Q: The target is odorant-binding protein 18 from Dastarcus helophoroides: MKKIVALVCLCLAIRQGKTMSDEMKEVLQTLHDTCVAESGVDPSLIGKTMAEKKLPEDDKLKCYIKCLQAETGTLEGGVMDVEGVLSFVPEDVKPKVEATIRKCGSKPGANDCEVAYNTHACWLADNPDNYMLF

The starting minibinder is: SAAAKYAEYASDYEEAKLAIKIEKALHKRRKAGLEKQIKGASGENKEMLQRKLKVAKRLHKKFLRDVREEMAELKQLMKIVSQ

In silico complex, binder last:
Amino acid sequence: MKKIVALVCLCLAIRQGKTMSDEMKEVLQTLHDTCVAESGVDPSLIGKTMAEKKLPEDDKLKCYIKCLQAETGTLEGGVMDVEGVLSFVPEDVKPKVEATIRKCGSKPGANDCEVAYNTHACWLADNPDNYMLF
Amino acid sequence: SAAAKYAEYASDYEEAKLAIKIEKALHKRRKAGLEKQIKGASGENKEMLQRKLKVAKRLHKKFLRDVREEMAELKQLMKIVSQ
């Protein structure tokens, strides 16, 4: 019996496009659930953020974003790992976002949540059409 | 068309590789976290954490096996539509 996790891609994918594999949905759902629990962010704010392409000034959302990066090992020691981030970008998306990710680097912040948020804010500002909470 | 199907299968194959990469990263962090908790625990709590670690390792291996089987099927499909 397959466990069908609720197929609400609120945290990572807002728009319908390519069909995502069940295995990819499972790992992304696990990441989402872990980081909602850790940060306490309202899950509806994640969906709203992706739909509006606007990063609200919400402390719990900032720490949700930090959790995404820390759980994948792309934020370590207060610094976003650019090569690590790029290694998690799908190959067909990488040409669209690599310049932005390298240009933004790791933005400074008062704590890891601010570092992750400020870096994502740079991505969104430089390349809004291809920004995703991933 | 055959070309369209090949491209779809190839895209699915690359997505499966990425899912494995994400799962490995998540497992590494889960495993390290449980091992740290086990090191500081004793008695029944330690035994409970050790069982959680064992389950986590089993689920991780199952996930990797399932995705790799899917990847093998995709490779076969790409071969078939290329003939």

A: Every structure here, and every gain, loss or tie, is a computed estimate rather than a measurement.

Q: What does F63Y do in the binder's second helix?

A: It is expected to hurt badly. F63 rests against target E23, E26 and V27, but the tyrosine mutant has no reliable predicted pose. The added hydroxyl may lack room or a hydrogen-bonding partner.

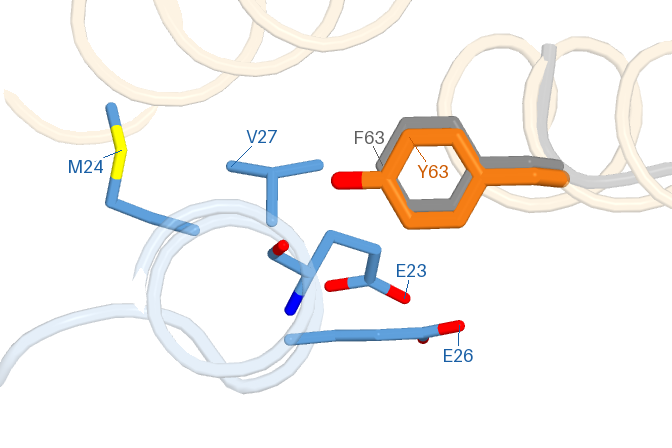
F63Y overlaid on the baseline pose near target E23, E26 and V27, with the old side chain gray, the new one orange and target residues blue. Each close-up shows one of several predicted models, with close polar atoms joined by dashes; only those that persist from model to model count as bonds in the text.

Q: What about E14N with L18N, in the first helix?

A: The modelled interface deteriorates sharply, leaving no dependable pose. Binder E14 only grazes target E91, whereas L18 sits against target M24, F88 and P90. Polar asparagine on that hydrophobic patch is the likelier cause, though neither mutation is tested alone.

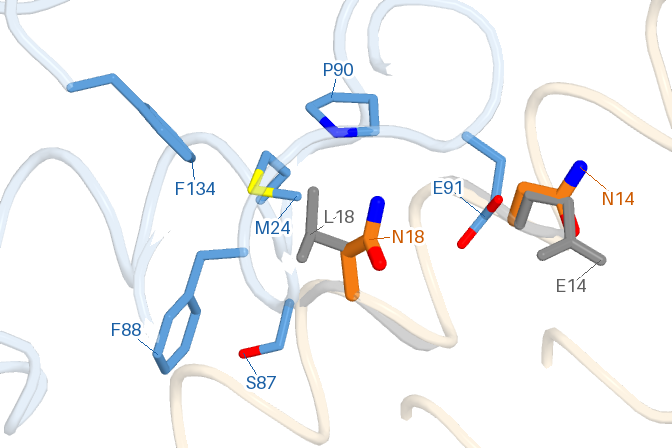
E14N and L18N overlaid on the baseline pose near target M24, F88, P90 and E91.

Q: And I22L with V67T?

A: The modelled interface improves, making this the baseline. Binder residue 22 keeps target V27 and F88 while trading M24 and F134 for L28 and T72. In the second helix, T67 touches target E23 as valine did. Leucine may fit better, or threonine may suit its charged neighbor; the credit cannot be divided.

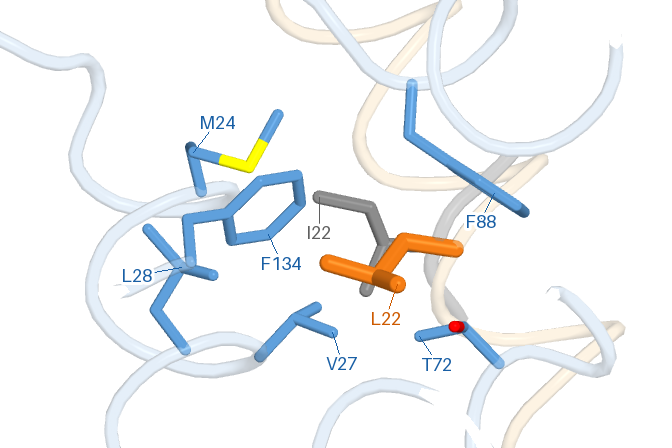
I22L among target M24, V27, L28, T72, F88 and F134.

Q: How does E14R with F63M fare?

A: A large loss is predicted, so the baseline stays. Binder E14 has no consistent contact, while R14 puts positive charge near target K18. Binder M63 only brushes target E23 and V27, losing the ring's packing against those and E26. Repulsion and lost packing could both contribute.

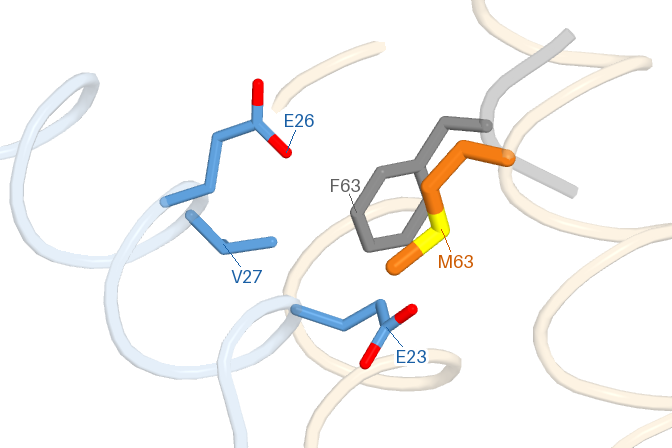
F63M beside target E23, E26 and V27.

Q: What happens with E14L and L22Y?

A: The pair is expected to hurt greatly, and the mutant cannot be placed with confidence. Binder E14 has no lasting contact to lose, but L22 nestles among target V27, L28, T72 and F88, where tyrosine may be too bulky.

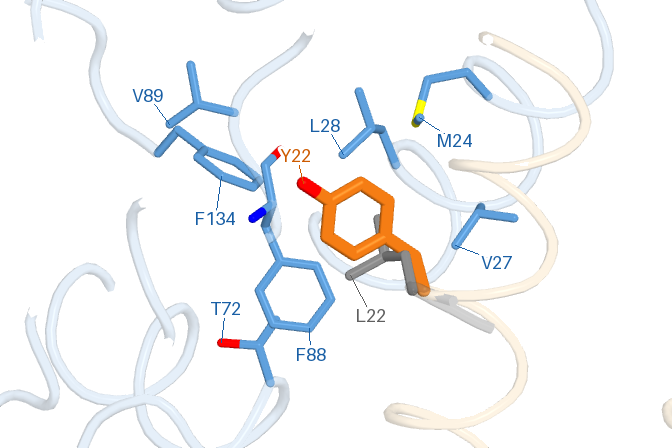
L22Y overlaid on the baseline pose near target V27, L28, T72 and F88.

Q: What about L26V with R29K, further along the first helix?

A: The modelled interface holds about level, and neither is kept. Binder L26 lies against target L31 and E71, which the shorter valine hardly reaches. Binder K29 retains arginine's contact with target E71 but swaps a hydrogen bond to the A70 backbone for a salt bridge with E76. Gains and losses may cancel.

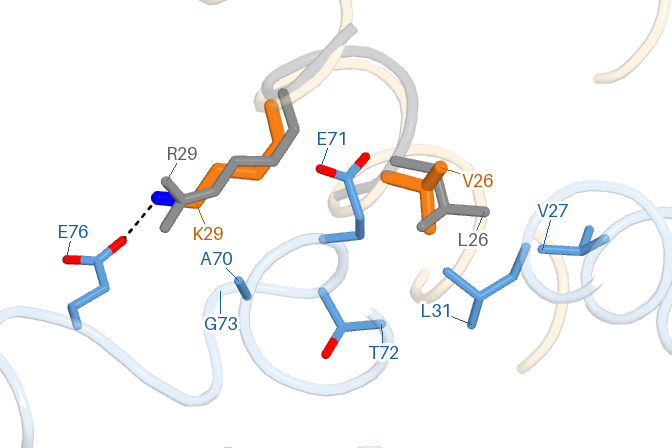
L26V and R29K near target L31, A70, E71 and E76.

Q: And L18W with L26Q?

A: The modelled interface deteriorates severely, with no trustworthy pose. Tryptophan may crowd target M24, F88 and P90, while glutamine puts a polar group where leucine meets target L31. Either could be responsible.

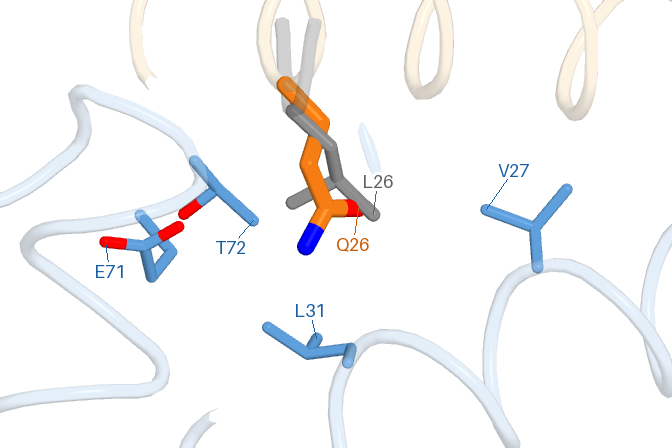
L26Q overlaid on the baseline pose near target V27, L31, E71 and T72.

Q: What comes of A25L with R29Q?

A: These are expected to hurt badly, and no convincing complex emerges. Binder A25 lies against target T72 and F88, perhaps leaving little room for leucine. Glutamine is shorter than R29 and uncharged, so it may miss the target's A70 backbone and offer less to acidic E71.

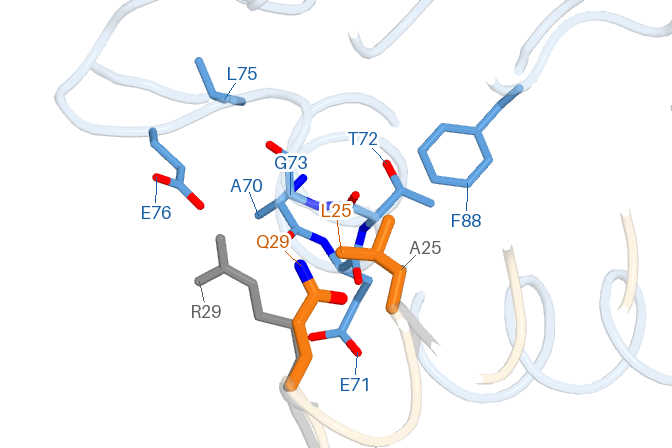
A25L and R29Q overlaid on the baseline pose near target A70, E71, T72 and F88.

Q: What does R30Y do?

A: The modelled interface deteriorates greatly, and the pose becomes uncertain. Binder R30, in the first helix, only skims target T30, so its contacts do not explain the loss.

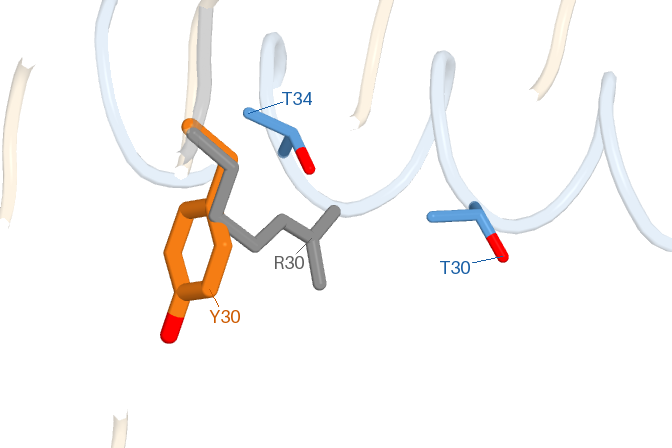
R30Y overlaid on the baseline pose near target T30 and T34.

Q: How about D12L with L26M?

A: Together they are expected to help, and both join the baseline. Binder D12 has no regular partner, whereas L12 reaches target S21. Binder M26 keeps target L31 and exchanges E71 for V27 and T30, suggesting that flexible methionine settles well along that helix. Binder L22 also gains target F134 and loses L28. Either mutation could account for the gain.

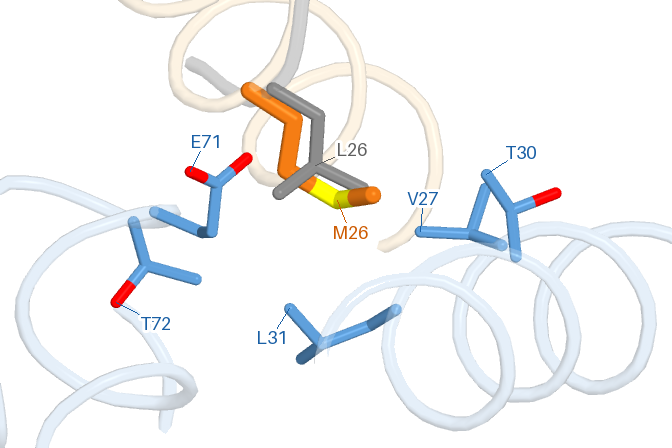
L26M near target V27, T30, L31 and E71.

Q: And L18I with A25K?

A: Little change is predicted, so the baseline stands. Binder I18 preserves leucine's contacts with target M24, F88 and P90, as befits a similarly sized hydrophobe. Binder K25 keeps target T72 but loses F88, and binder A19 loses target M24.

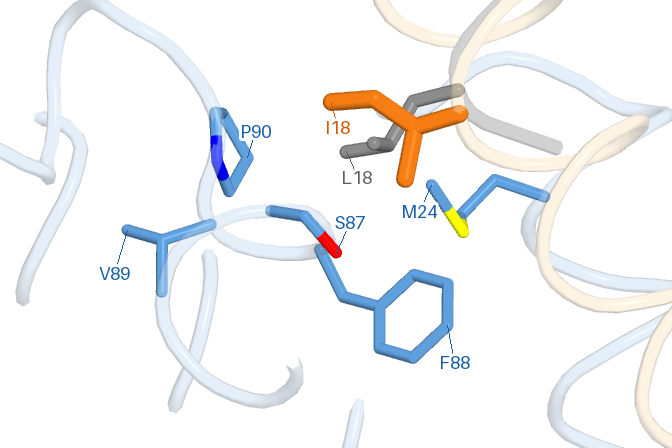
L18I against target M24, F88 and P90.

Q: What about A19L with T67V?

A: The modelled interface deteriorates markedly. In the first helix, L19 adds target V27 to alanine's E23 and M24, and binder K21 gains target S87. However, V67 loses threonine's steady contact with target E23, binder L12 leaves target S21, and binder F63 leaves target E26. The larger residue 19 may push the helices out of position, though the return to valine could also matter.

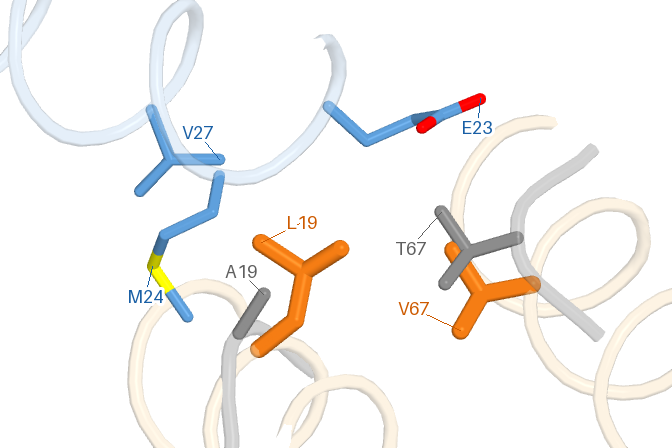
A19L and T67V near target E23, M24 and V27.

Q: What does A16S do in the first helix?

A: It is expected to make little difference and is not kept. Binder A16 scarcely meets target S21 and E23, while serine hydrogen-bonds to E23. That bond may merely replace one with water.

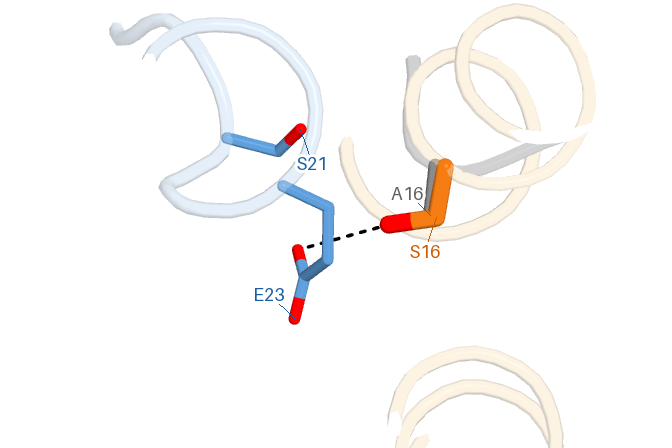
A16S beside target S21 and E23.

Q: And A19L with M26K?

A: A steep decline is predicted, with no settled pose. Leucine may again be too large by target E23 and M24, while lysine brings charge to methionine's largely nonpolar site on target V27, T30 and L31. Their effects cannot be separated.

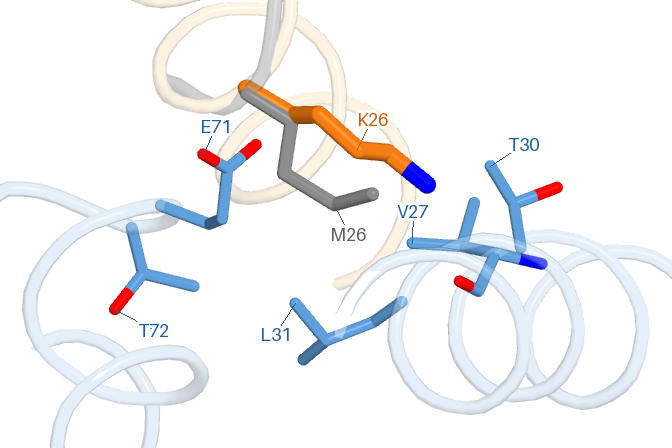
M26K overlaid on the baseline pose near target V27, T30 and L31.

Q: How does L18Y fare?

A: It is expected to hurt severely, leaving the complex without a credible pose. The patch formed by target M24, F88 and P90 accepts leucine or isoleucine, while mutants carrying asparagine, tryptophan or tyrosine fare poorly. That suggests a need for a medium aliphatic side chain.

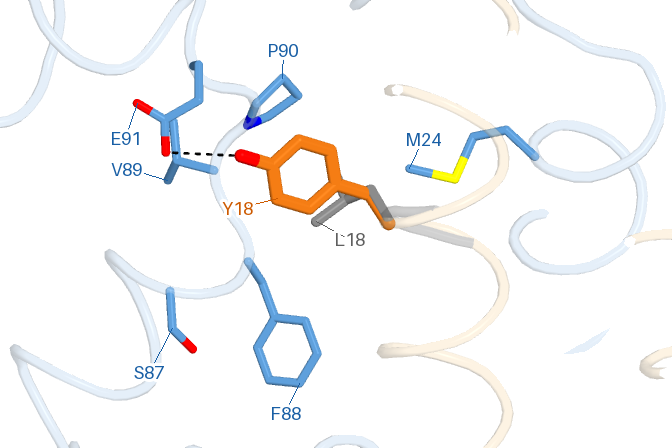
L18Y near target M24, F88 and P90.

Q: What about E15Q, in the first helix?

A: The modelled interface improves, and this becomes the baseline. Binder Q15 gives up glutamate's salt bridge with target R15, keeps its packing against M20 and S21 and its hydrogen bond to the S21 backbone, and adds one to the T19 backbone. An amide can donate as well as accept hydrogen bonds, which probably suits this loop.

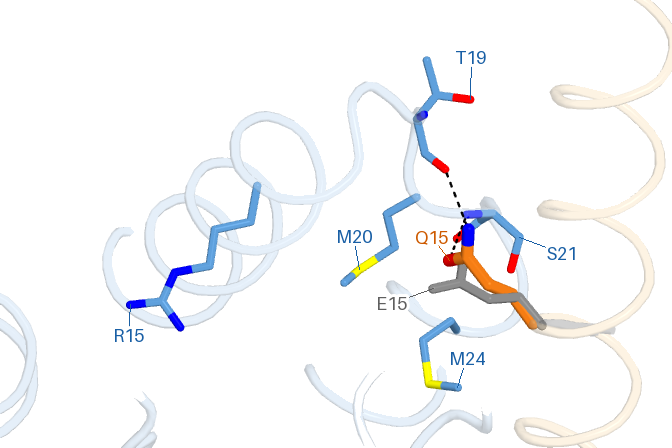
E15Q near target R15, T19, M20 and S21.

Q: And A25K by itself?

A: The modelled interface deteriorates sharply. Binder K25 touches target T72 and F88 as alanine does, and binder R29 even gains a salt bridge with target E71, so the contacts do not explain it. Lysine is tolerated alongside L18I on an earlier baseline, so its cost appears to depend on context.

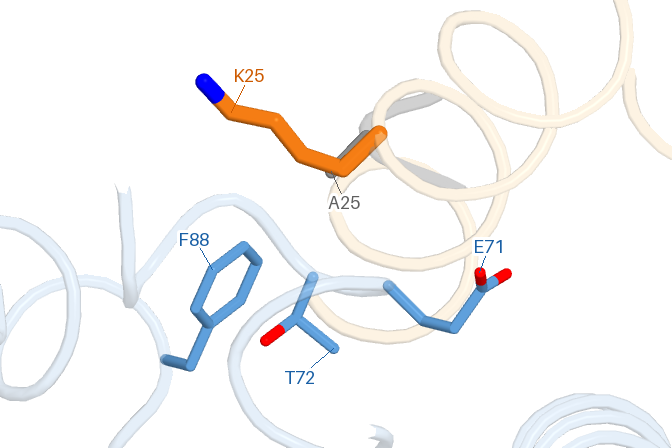
A25K near target E71, T72 and F88.

Q: What does E70R do in the second helix?

A: It is expected to help and is carried forward. Binder E70 places negative charge beside target E23. Arginine keeps the contact without that repulsion, which probably explains the gain, since no salt bridge appears.

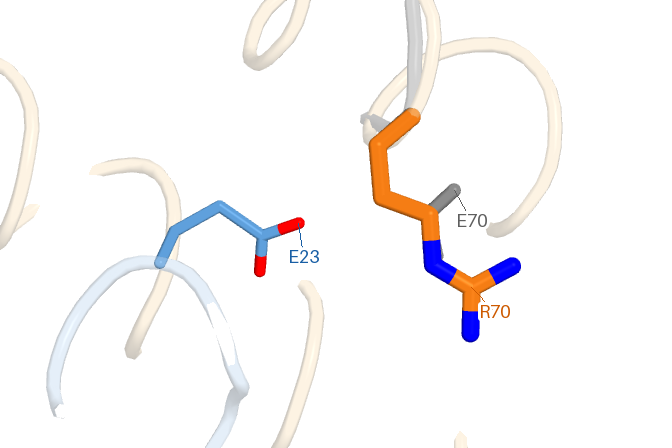
E70R beside target E23.

Q: Which design is best overall?

A: The one carrying D12L, E15Q, I22L, L26M, V67T and E70R, whose confidently modelled interface improves greatly on the start.

Its sequence is: SAAAKYAEYASLYEQAKLAIKLEKAMHKRRKAGLEKQIKGASGENKEMLQRKLKVAKRLHKKFLRDTRERMAELKQLMKIVSQ

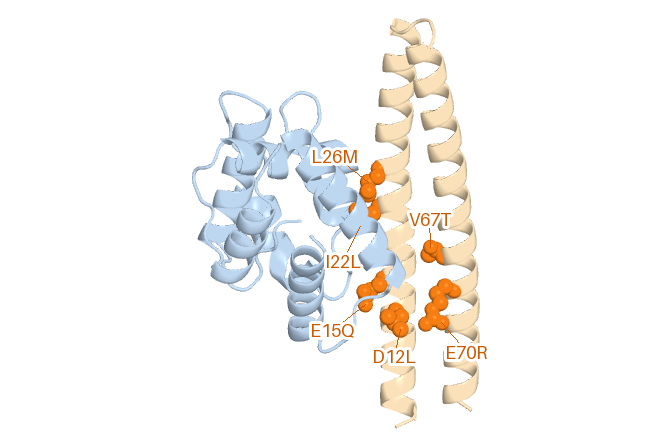
The whole final complex, with the target pale blue, the binder pale orange and side chains that differ from the start as orange spheres.

Q: What does this target want from a binder?

A: The predictions favor medium hydrophobic side chains along the first helix: leucine or isoleucine at 18 against target M24, F88 and P90, leucine at 22 against V27, T72 and F88, and methionine at 26 against V27, T30 and L31. Alanine is the safest choice at binder positions 19 and 25.

Around that core, they favor glutamine at 15 for the backbone of the target's T19 to S21 loop, and a long positive side chain at 29 near target E71 and E76. The second helix does best with phenylalanine at 63 and arginine at 70, both by target E23. Binder L12 and T67 belong to improved mutants, but, like L22 and M26, are never tested alone.

The predictions argue against tyrosine at binder positions 18, 30 and 63, and against negative charge at 70. On the weaker evidence of paired mutations, they also discourage an aromatic ring at 22, polar residues at 18 or 26, and positive charge near target K18.